The target is a phosducin domain-containing protein from land plants, possibly one domain of it: MREATRVVRFGSVVPISGSDFVREVSQAPADVWVVVLLYKDGIQECGILLGCLEELARRYPATKFVKIISTDCIPNYPDRNLPTVLVYNNSAVKATYLGLHQFGLRKCTPEAVALALCQSDPVLT

The starting binder is a nanobody: DVQLQASGGGSVQAGGSLRLSCVASQNLSSREIMGWYRQVPGSQRERVALILNGVTNYAGSVEGRFTISRDNAKNSIYLQMNNLKPEDSAVYYCRAFTVFAYWGQGTQVTVSS

The two are predicted to dock like this:
């Protein structure tokens, strides 16, 4: 059984449902950082940020990236807050980012997103 | 494990400049986020600057005065600190964001008015 000796690695932004949230996000192992994108299809800024997060997921496979339709996560979540990023670790929200501007006023790039996510904590390793 | 050693601190008068250096014990890849933090006694370490692939991120209090840079051939990052203020006095630490995130030993910066 090779799985017994290997560190679990991720590598993509995984879509989850509201019913998955506790298991996939809140109950992630204590040494795993989870980046959660709240989004909706058809919102351009959500697509821009998702493209950056997909690249970061490939570059930093030790960090868990998930996406969830915003209203599946929080009933009646306002579209004006989208995209929203939540950073979880050890069953607690460590950071909340409302809107694409949190990741750069001029240009949202994978690097700008990475540095924003890591401002206070070692989210990407 | 990677060990990081910060150096270049010292005492300067307000308005002066210093250049800090940080050398890693092992070659780090371009994928690692690296940065400078500072700490005064009784406070938590605070971010000063981060760098990844030539992109930089600064604390608001130092933006325009400090410049982070990275020299991959020397396995080092630097912090050029200009127009120093007494509130910049702190122990400065460097950090690499690896799977085992480590702090280097710090270097004291003291800015007198």
């Amino acid at each position: 059984m090779r799985e017994a000796t290997r560190v679990v690695r991720f590598g993509s932004v995984v879509p989850i449902s509201g019913s998955d949230f506790v298991r996939e996000v809140s109950q992630a192992p204590a040494d795993v950082w989870v980046v959660v994108l709240l989004y909706k299809d058809g919102i351009q800024e959500c697509g821009i940020l998702l493209g950056c997060l997909e690249e970061l997921a490939r570059r930093y496979p030790a960090t868990k990236f998930v996406k969830i339709i915003s209203t599946d996560c929080i009933p009646n979540y306002p579209d004006r807050n989208l995209p929203t990023v939540l950073v979880y670790n050890n069953s607690a929200v460590k950071a909340t980012y409302l809107g694409l501007h949190q990741f750069g006023l001029r240009k949202c790039t994978p690097e700008a997103v990475a540095l924003a996510l890591c401002q206070s904590d070692p989210v990407l390793t | 494990d990677v060990q990081l050693q910060a150096s270049g601190g010292g005492s300067v008068q307000a308005g002066g400049s210093l250049r800090l250096s940080c050398v890693a014990s092992q070659n780090l890849s371009s994928r690692e986020i690296m940065g400078w933090y500072r700490q005064v006694p009784g406070s938590q370490r605070e971010r000063v600057a981060l760098i990844l692939n030539g992109v930089t991120n600064y604390a608001g209090s130092v933006e325009g005065r400090f410049t982070i840079s990275r020299d991959n051939a020397k396995n080092s990052i630097y912090l050029q600190m200009n127009n120093l203020k007494p509130e910049d006095s702190a122990v400065y630490y460097c950090r690499a964001f690896t799977v085992f995130a480590y702090w280097g030993q710090g270097t004291q910066v003291t800015v007198s008015s």

Numbering runs sequentially along each chain, without an antibody scheme. Every structure and binding effect described here is computed, not measured.

The site centers on a target helix carrying E111, L115 and C118, with Q119, P122 and L124 beyond it and R59 and Y60 alongside. The binder's CDR2 lies against the helix: L50, L52, V55 and N57 all touch target L115, and N53 hydrogen-bonds to target E111. Binder I33 and F97 meet the target around C118, framework R47 bonds to target Q119, and binder R31 reaches target R59 and Y60. Each trial modifies the reference, the best design so far, and its substitutions are kept only if it becomes the new reference.

In the computational screen, T56I+T98Y is predicted to leave binding about unchanged. Binder position 56 only grazes target L115 with either side chain, while position 98 trades a glancing contact with target T125 for others with A4 and R6. Elsewhere, binder Y37, F97 and V99 gain contacts and R31 loses its bond to the target R59 backbone. The starting design remains the reference.

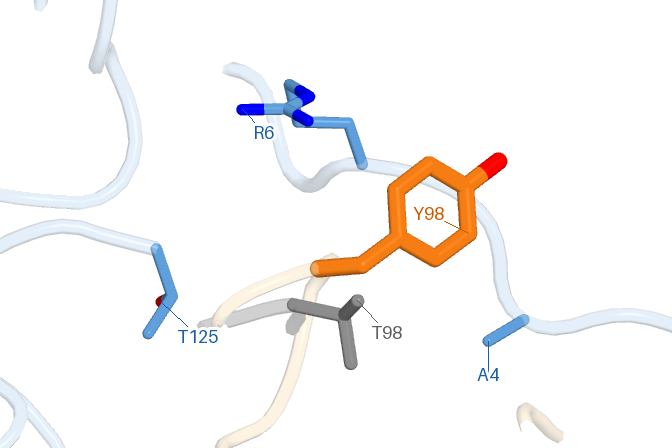
T98Y near target A4, R6 and T125, with the old side chain gray, the new one orange and target residues blue. Each close-up shows one of several predicted models, with close polar atoms joined by dashes; the text counts only contacts that most of the models share.

From what the model says, L50F+N53Y+T56I+R95Y likely diminishes binding sharply. No reliable pose emerges, so the new contacts are unknown. Binder L50 rests on target L115 and C118, and N53 bonds to target E111. Aromatic rings could crowd either spot, but four simultaneous changes leave the cause open.

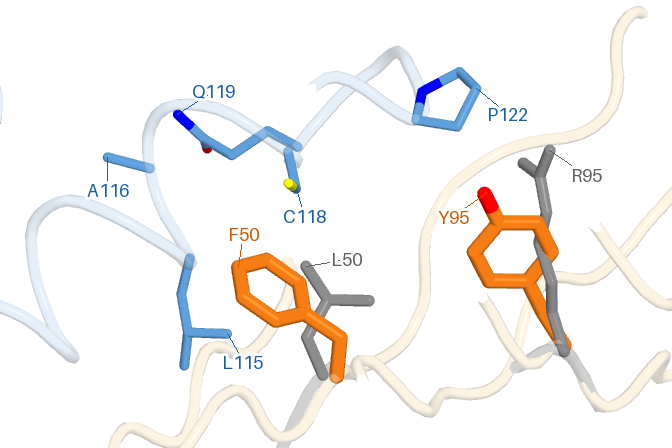
L50F and R95Y, overlaid on the earlier pose, near target L115, C118, Q119 and P122.

With L52V+N57R, the binder likely ranks far below the reference, and the model cannot place it with confidence. Both original residues touch target L115. Valine shortens the reach of position 52, and arginine brings a long, charged side chain beside a nonpolar surface, so either could be at fault.

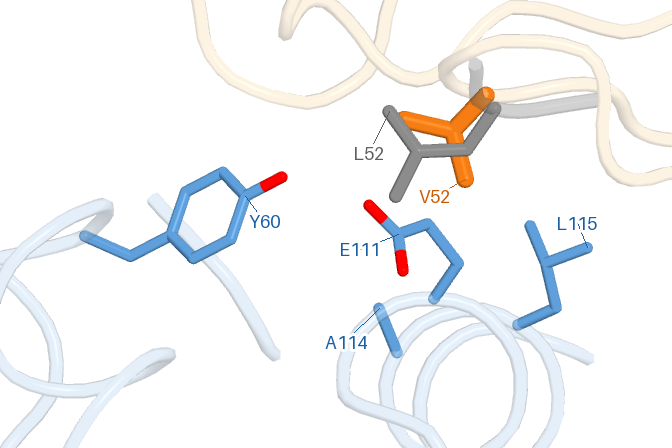
L52V near target Y60, E111, A114 and L115.

The N53R+F100G variant is predicted to bind more tightly than the reference, and replaces it. Binder R53 still lies against target E111, but forms a salt bridge where asparagine made a hydrogen bond. It also comes near the like charge of target R59, apparently at a tolerable cost. Binder position 100 has no lasting contact before or after, so the salt bridge is the plausible explanation, though glycine may affect the CDR3 loop.

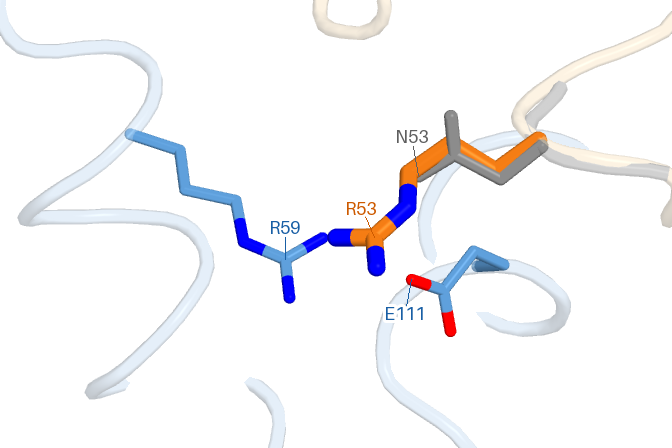
N53R with target R59 and E111.

I33T+L52Y is predicted to weaken binding greatly, leaving no dependable pose. In the reference, binder I33 covers target A114, L115, C118 and L124, and L52 sits on target E111 and L115. Threonine offers that largely nonpolar patch less hydrocarbon, and tyrosine may not fit where leucine does.

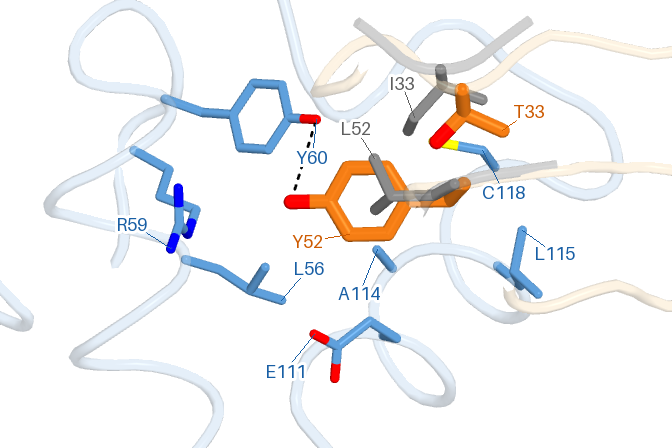
L52Y and I33T near target Y60, E111, A114, L115 and C118.

According to the model, R31I+T56Q likely diminishes binding. Binder R31 bonds to the backbones of target R59 and T125, lies against Y60 and bonds to it through its own backbone. I31 keeps none of this, while Q56 stays marginal. Binder E32 picks up target R59 and Y60, but I33 loses target L115 and C118, and R53 packs less against target E111. The loss of contact at 31 seems the likelier cause.

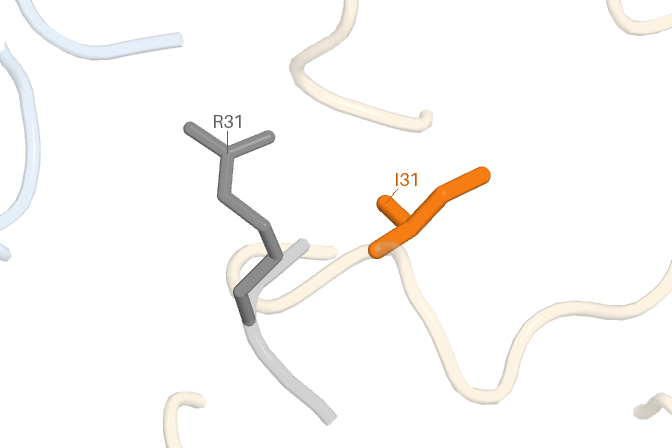
R31I, with the old binder overlaid on the new pose and no target residue close enough to draw.

With V55F+T56L, the binder is expected to rank well below the reference. Binder V55 touches target E111 and L115, whereas F55 lies on target T109 and E111 and gives up L115. Position 56 again barely reaches the target, which suggests that the ring at 55 is too large for valine's place on the helix.

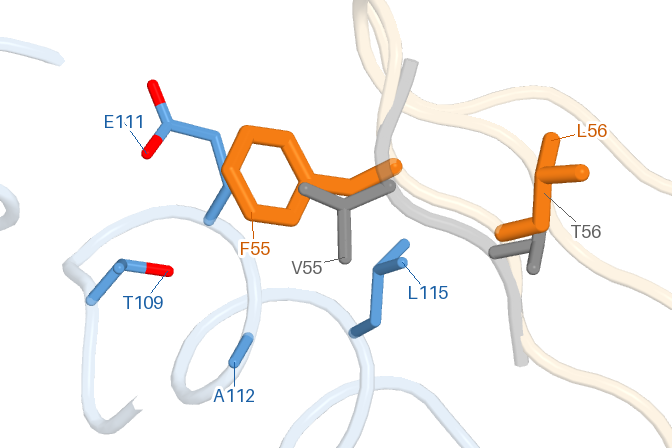
V55F and T56L near target T109, E111, A112 and L115.

The N57L+T98S variant is expected to bind more strongly than the reference, and takes its place. Binder L57 keeps target L115 and extends to Q119, while S98 only brushes target T125, as threonine did. Binder I33 meanwhile exchanges target L115 and C118 for Y60. Wider nonpolar coverage at 57 may explain the gain, though it is not tested alone.

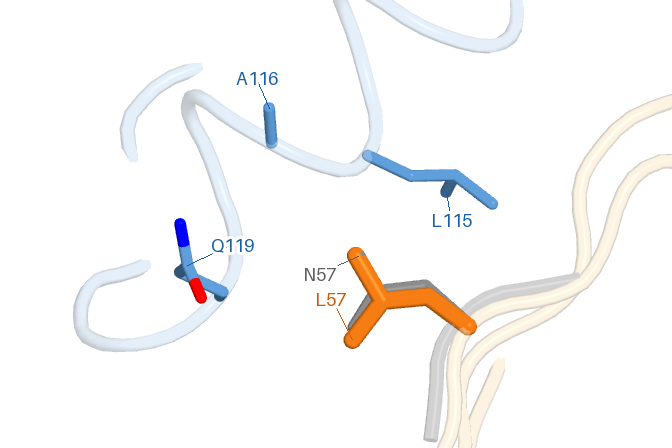
N57L with target L115, A116 and Q119.

The screen predicts that L52M+L57S weakens binding severely, and finds no convincing pose. Both binder leucines rest on target L115. Methionine is nonpolar but unbranched and more flexible, and serine is much smaller, so the pair probably loosens the cover over that residue.

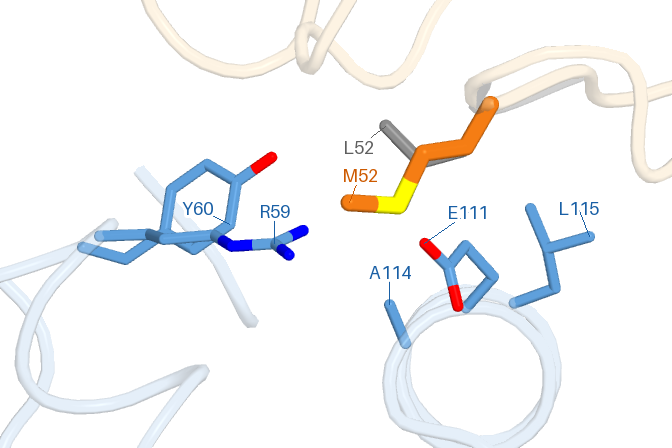
L52M near target Y60, E111, A114 and L115.

Going by the model, L50F+L52R likely diminishes binding a great deal, with no trustworthy pose. Arginine at 52 might seem a partner for target E111, but binder R53 already fills that role. The substitution also puts charge against target L115, while the ring at 50 adds bulk beside it.

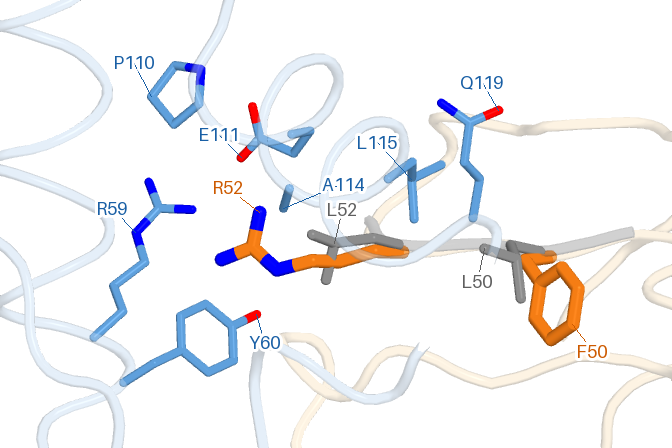
L52R and L50F, overlaid on the earlier pose, near target E111, A114, L115 and Q119.

With L52M+F97L, the binder likely falls far below the reference and has no settled placement. Binder F97 lies on target C118 and P122, and leucine lacks its broad face for stacking on proline. L52M now appears in two heavy predicted losses, which casts suspicion on it without clearing F97L.

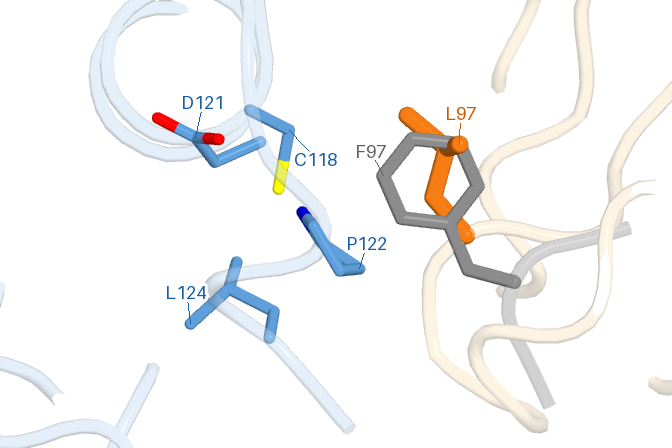
F97L near target C118, D121, P122 and L124.

The L50I+T56N variant is predicted to bind much more weakly than the reference, and its pose is unresolved. Binder position 56 is peripheral, so attention falls on 50. Isoleucine matches leucine in size but branches nearer the backbone, suggesting that the contact with target L115 and C118 depends on shape as well as hydrophobicity.

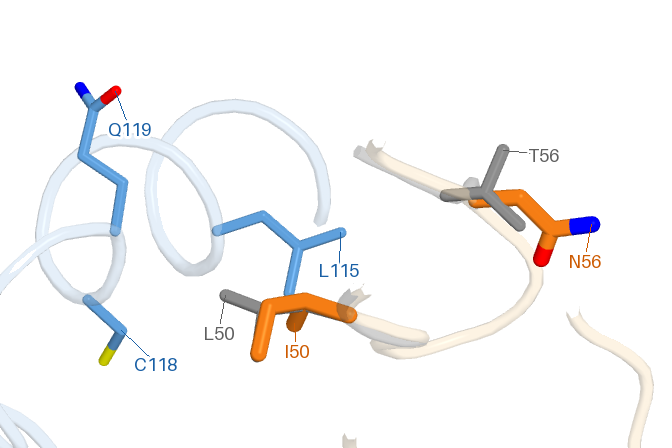
L50I and T56N, overlaid on the earlier pose, near target L115, C118 and Q119.

R31A+L50Y is predicted to reduce binding drastically, again without a reliable pose. Alanine cannot reproduce the side-chain contacts of binder R31 around target R59, Y60 and T125, and tyrosine enlarges the residue facing target L115 and C118. Either may account for the result.

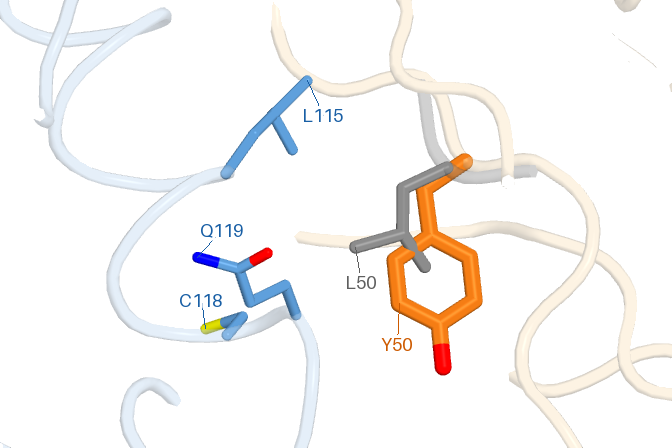
L50Y, overlaid on the earlier pose, near target L115, C118 and Q119.

The model indicates that R31N+L57N+S98G+V99L likely enhances binding, and this variant becomes the reference. Binder N31 gives up arginine's bonds to the target backbone but, unlike I31, lies against target R59 and Y60 and retains the backbone bond to Y60. Binder L99 also reaches target Y60, where valine had no lasting contact, and G98 skims target Y60, L124 and T125. The restored N57 keeps target L115 but loses Q119, so leucine is not required there. Fuller enclosure of target Y60 may drive the gain, though no single substitution can claim it.

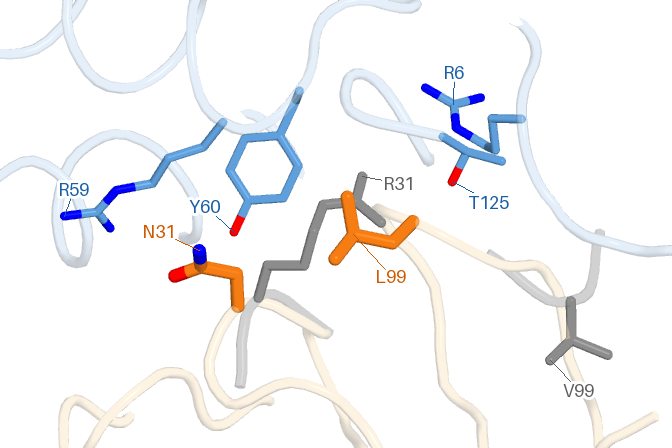
R31N and V99L with target R6, R59, Y60 and T125.

With N31D+L52A, the binder is expected to rank far below the reference, and no clear pose is found. Aspartate could in principle pair with target R59, but alanine removes most of the side chain that covers target E111 and L115. Any benefit from the charge is hidden.

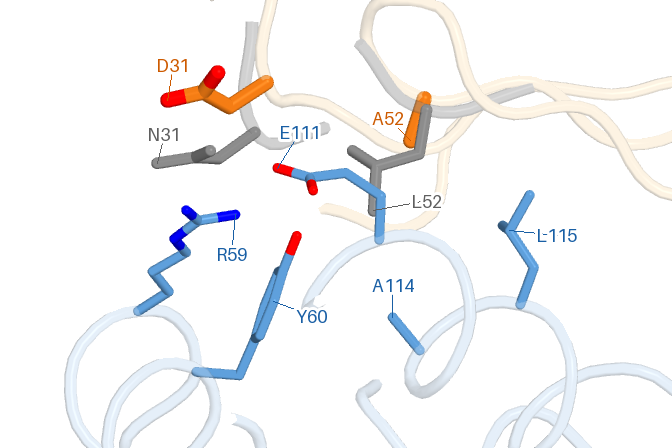
N31D and L52A, overlaid on the earlier pose, near target R59, Y60, E111 and L115.

The N31G+L50Y+G98D+Y102S variant is expected to bind far less tightly than the reference, and cannot be placed reliably. It strips away the side chain at 31 beside target R59 and Y60, adds charge at 98 and repeats the tyrosine at 50. Binder Y102 has no lasting target contact, so the other three are the more evident suspects.

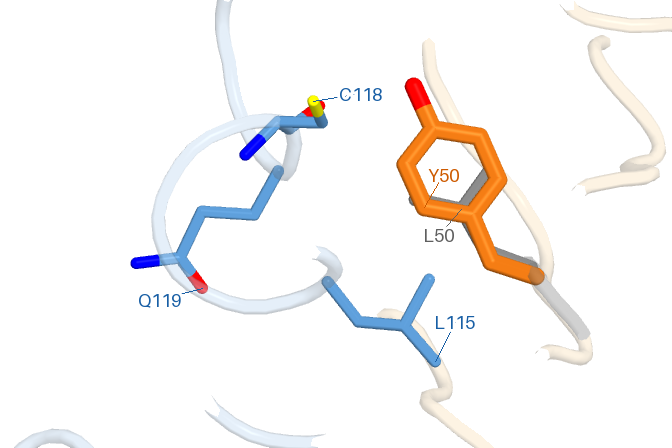
L50Y, overlaid on the earlier pose, beside target L115, C118 and Q119.

In the screen, I33W+N57M is predicted to weaken binding heavily, leaving the pose uncertain. Binder I33 now touches target L124, and N57 touches target L115. Since position 57 accommodates both asparagine and leucine, the bulk of tryptophan at 33 is the more probable obstacle.

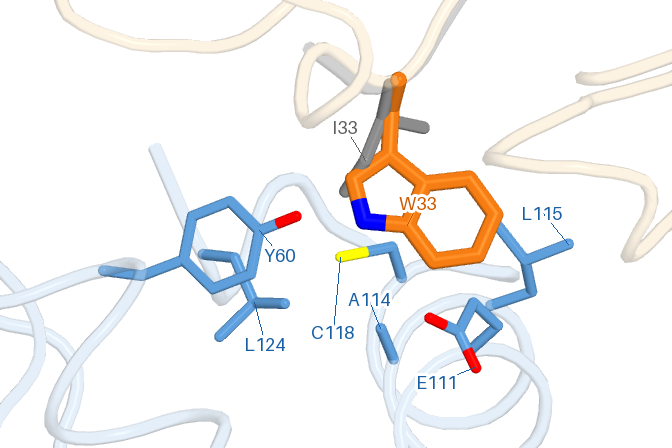
I33W, overlaid on the earlier pose, near target Y60, L115, C118 and L124.

By the model's account, L50Y+L52F+L99V+Y102R likely diminishes binding steeply, with no credible pose. Two rings replace the binder leucines on target L115 and may crowd it. Valine at 99 probably also forfeits the contact with target Y60, although earlier references dock well with it.

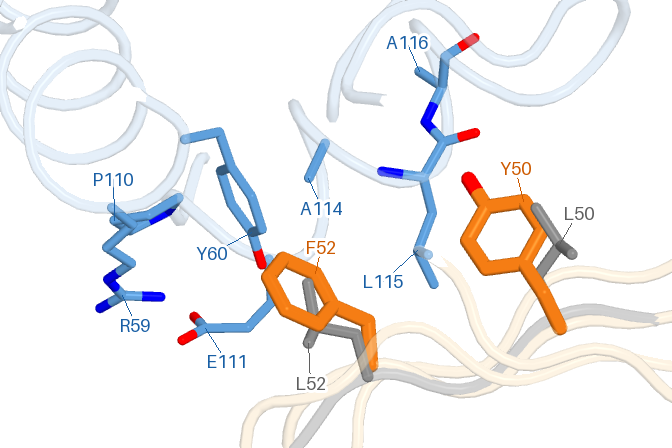
L52F and L50Y, overlaid on the earlier pose, near target E111, A114, L115 and A116.

With L50Q+Y102I, the binder likely ranks far below the reference. Binder Q50 still touches target L115, but replaces packing on C118 with a hydrogen bond to its backbone, and position 102 stays out of contact. Binder Y37 and R95 gain bonds to the target backbone and I33 regains target C118, while R47 loses its bond to target Q119. The contacts alone do not explain so large a drop, but burying a polar amide in place of leucine may be costly.

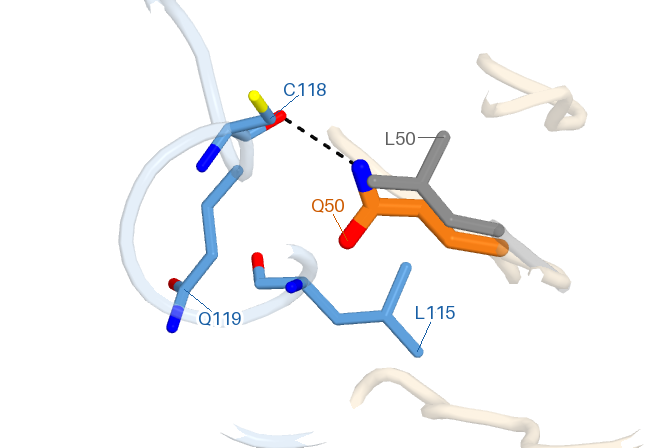
L50Q with target L115, C118 and Q119.

The best design overall is the reference established by R31N+L57N+S98G+V99L: DVQLQASGGGSVQAGGSLRLSCVASQNLSSNEIMGWYRQVPGSQRERVALILRGVTNYAGSVEGRFTISRDNAKNSIYLQMNNLKPEDSAVYYCRAFGLGAYWGQGTQVTVSS

It differs from the start by R31N+N53R+T98G+V99L+F100G. It is predicted to bind far better, and its interface is modelled with confidence.

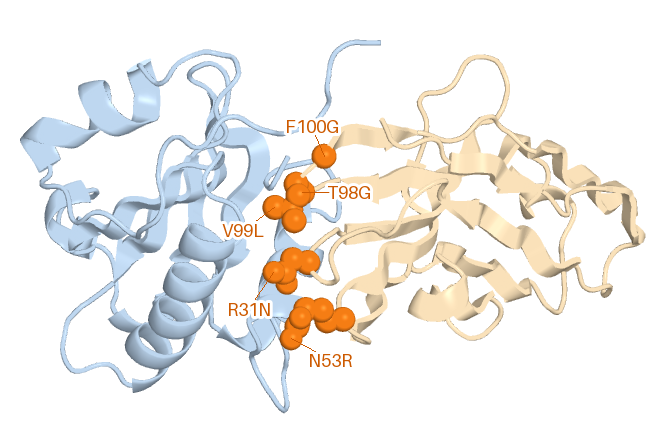
The final complex, with the target pale blue, the binder pale orange and side chains that differ from the start as orange spheres.

The predictions favor a closely fitted aliphatic surface over target L115 and its neighbors, supplied by binder L50, L52 and V55. Every variant that alters one of these fares much worse, although each also carries other substitutions. Binder I33 against target L124, F97 against target C118 and P122, and R47 bonded to target Q119 are also worth keeping. Position 57 accepts asparagine or leucine, and position 56 contributes little contact.

Around that core, the predictions favor arginine at binder 53 for target E111, asparagine at 31 against target R59 and Y60, and leucine at 99 to reach Y60, with glycines at 98 and 100 accompanying the gains. They argue against aromatic rings at 33, 50, 52 and 55, against shortening L52, against polar or charged replacements for the two central leucines, and against substitutions that pull position 31 away from target Y60. Even isoleucine at 50 or methionine at 52 should not be assumed safe.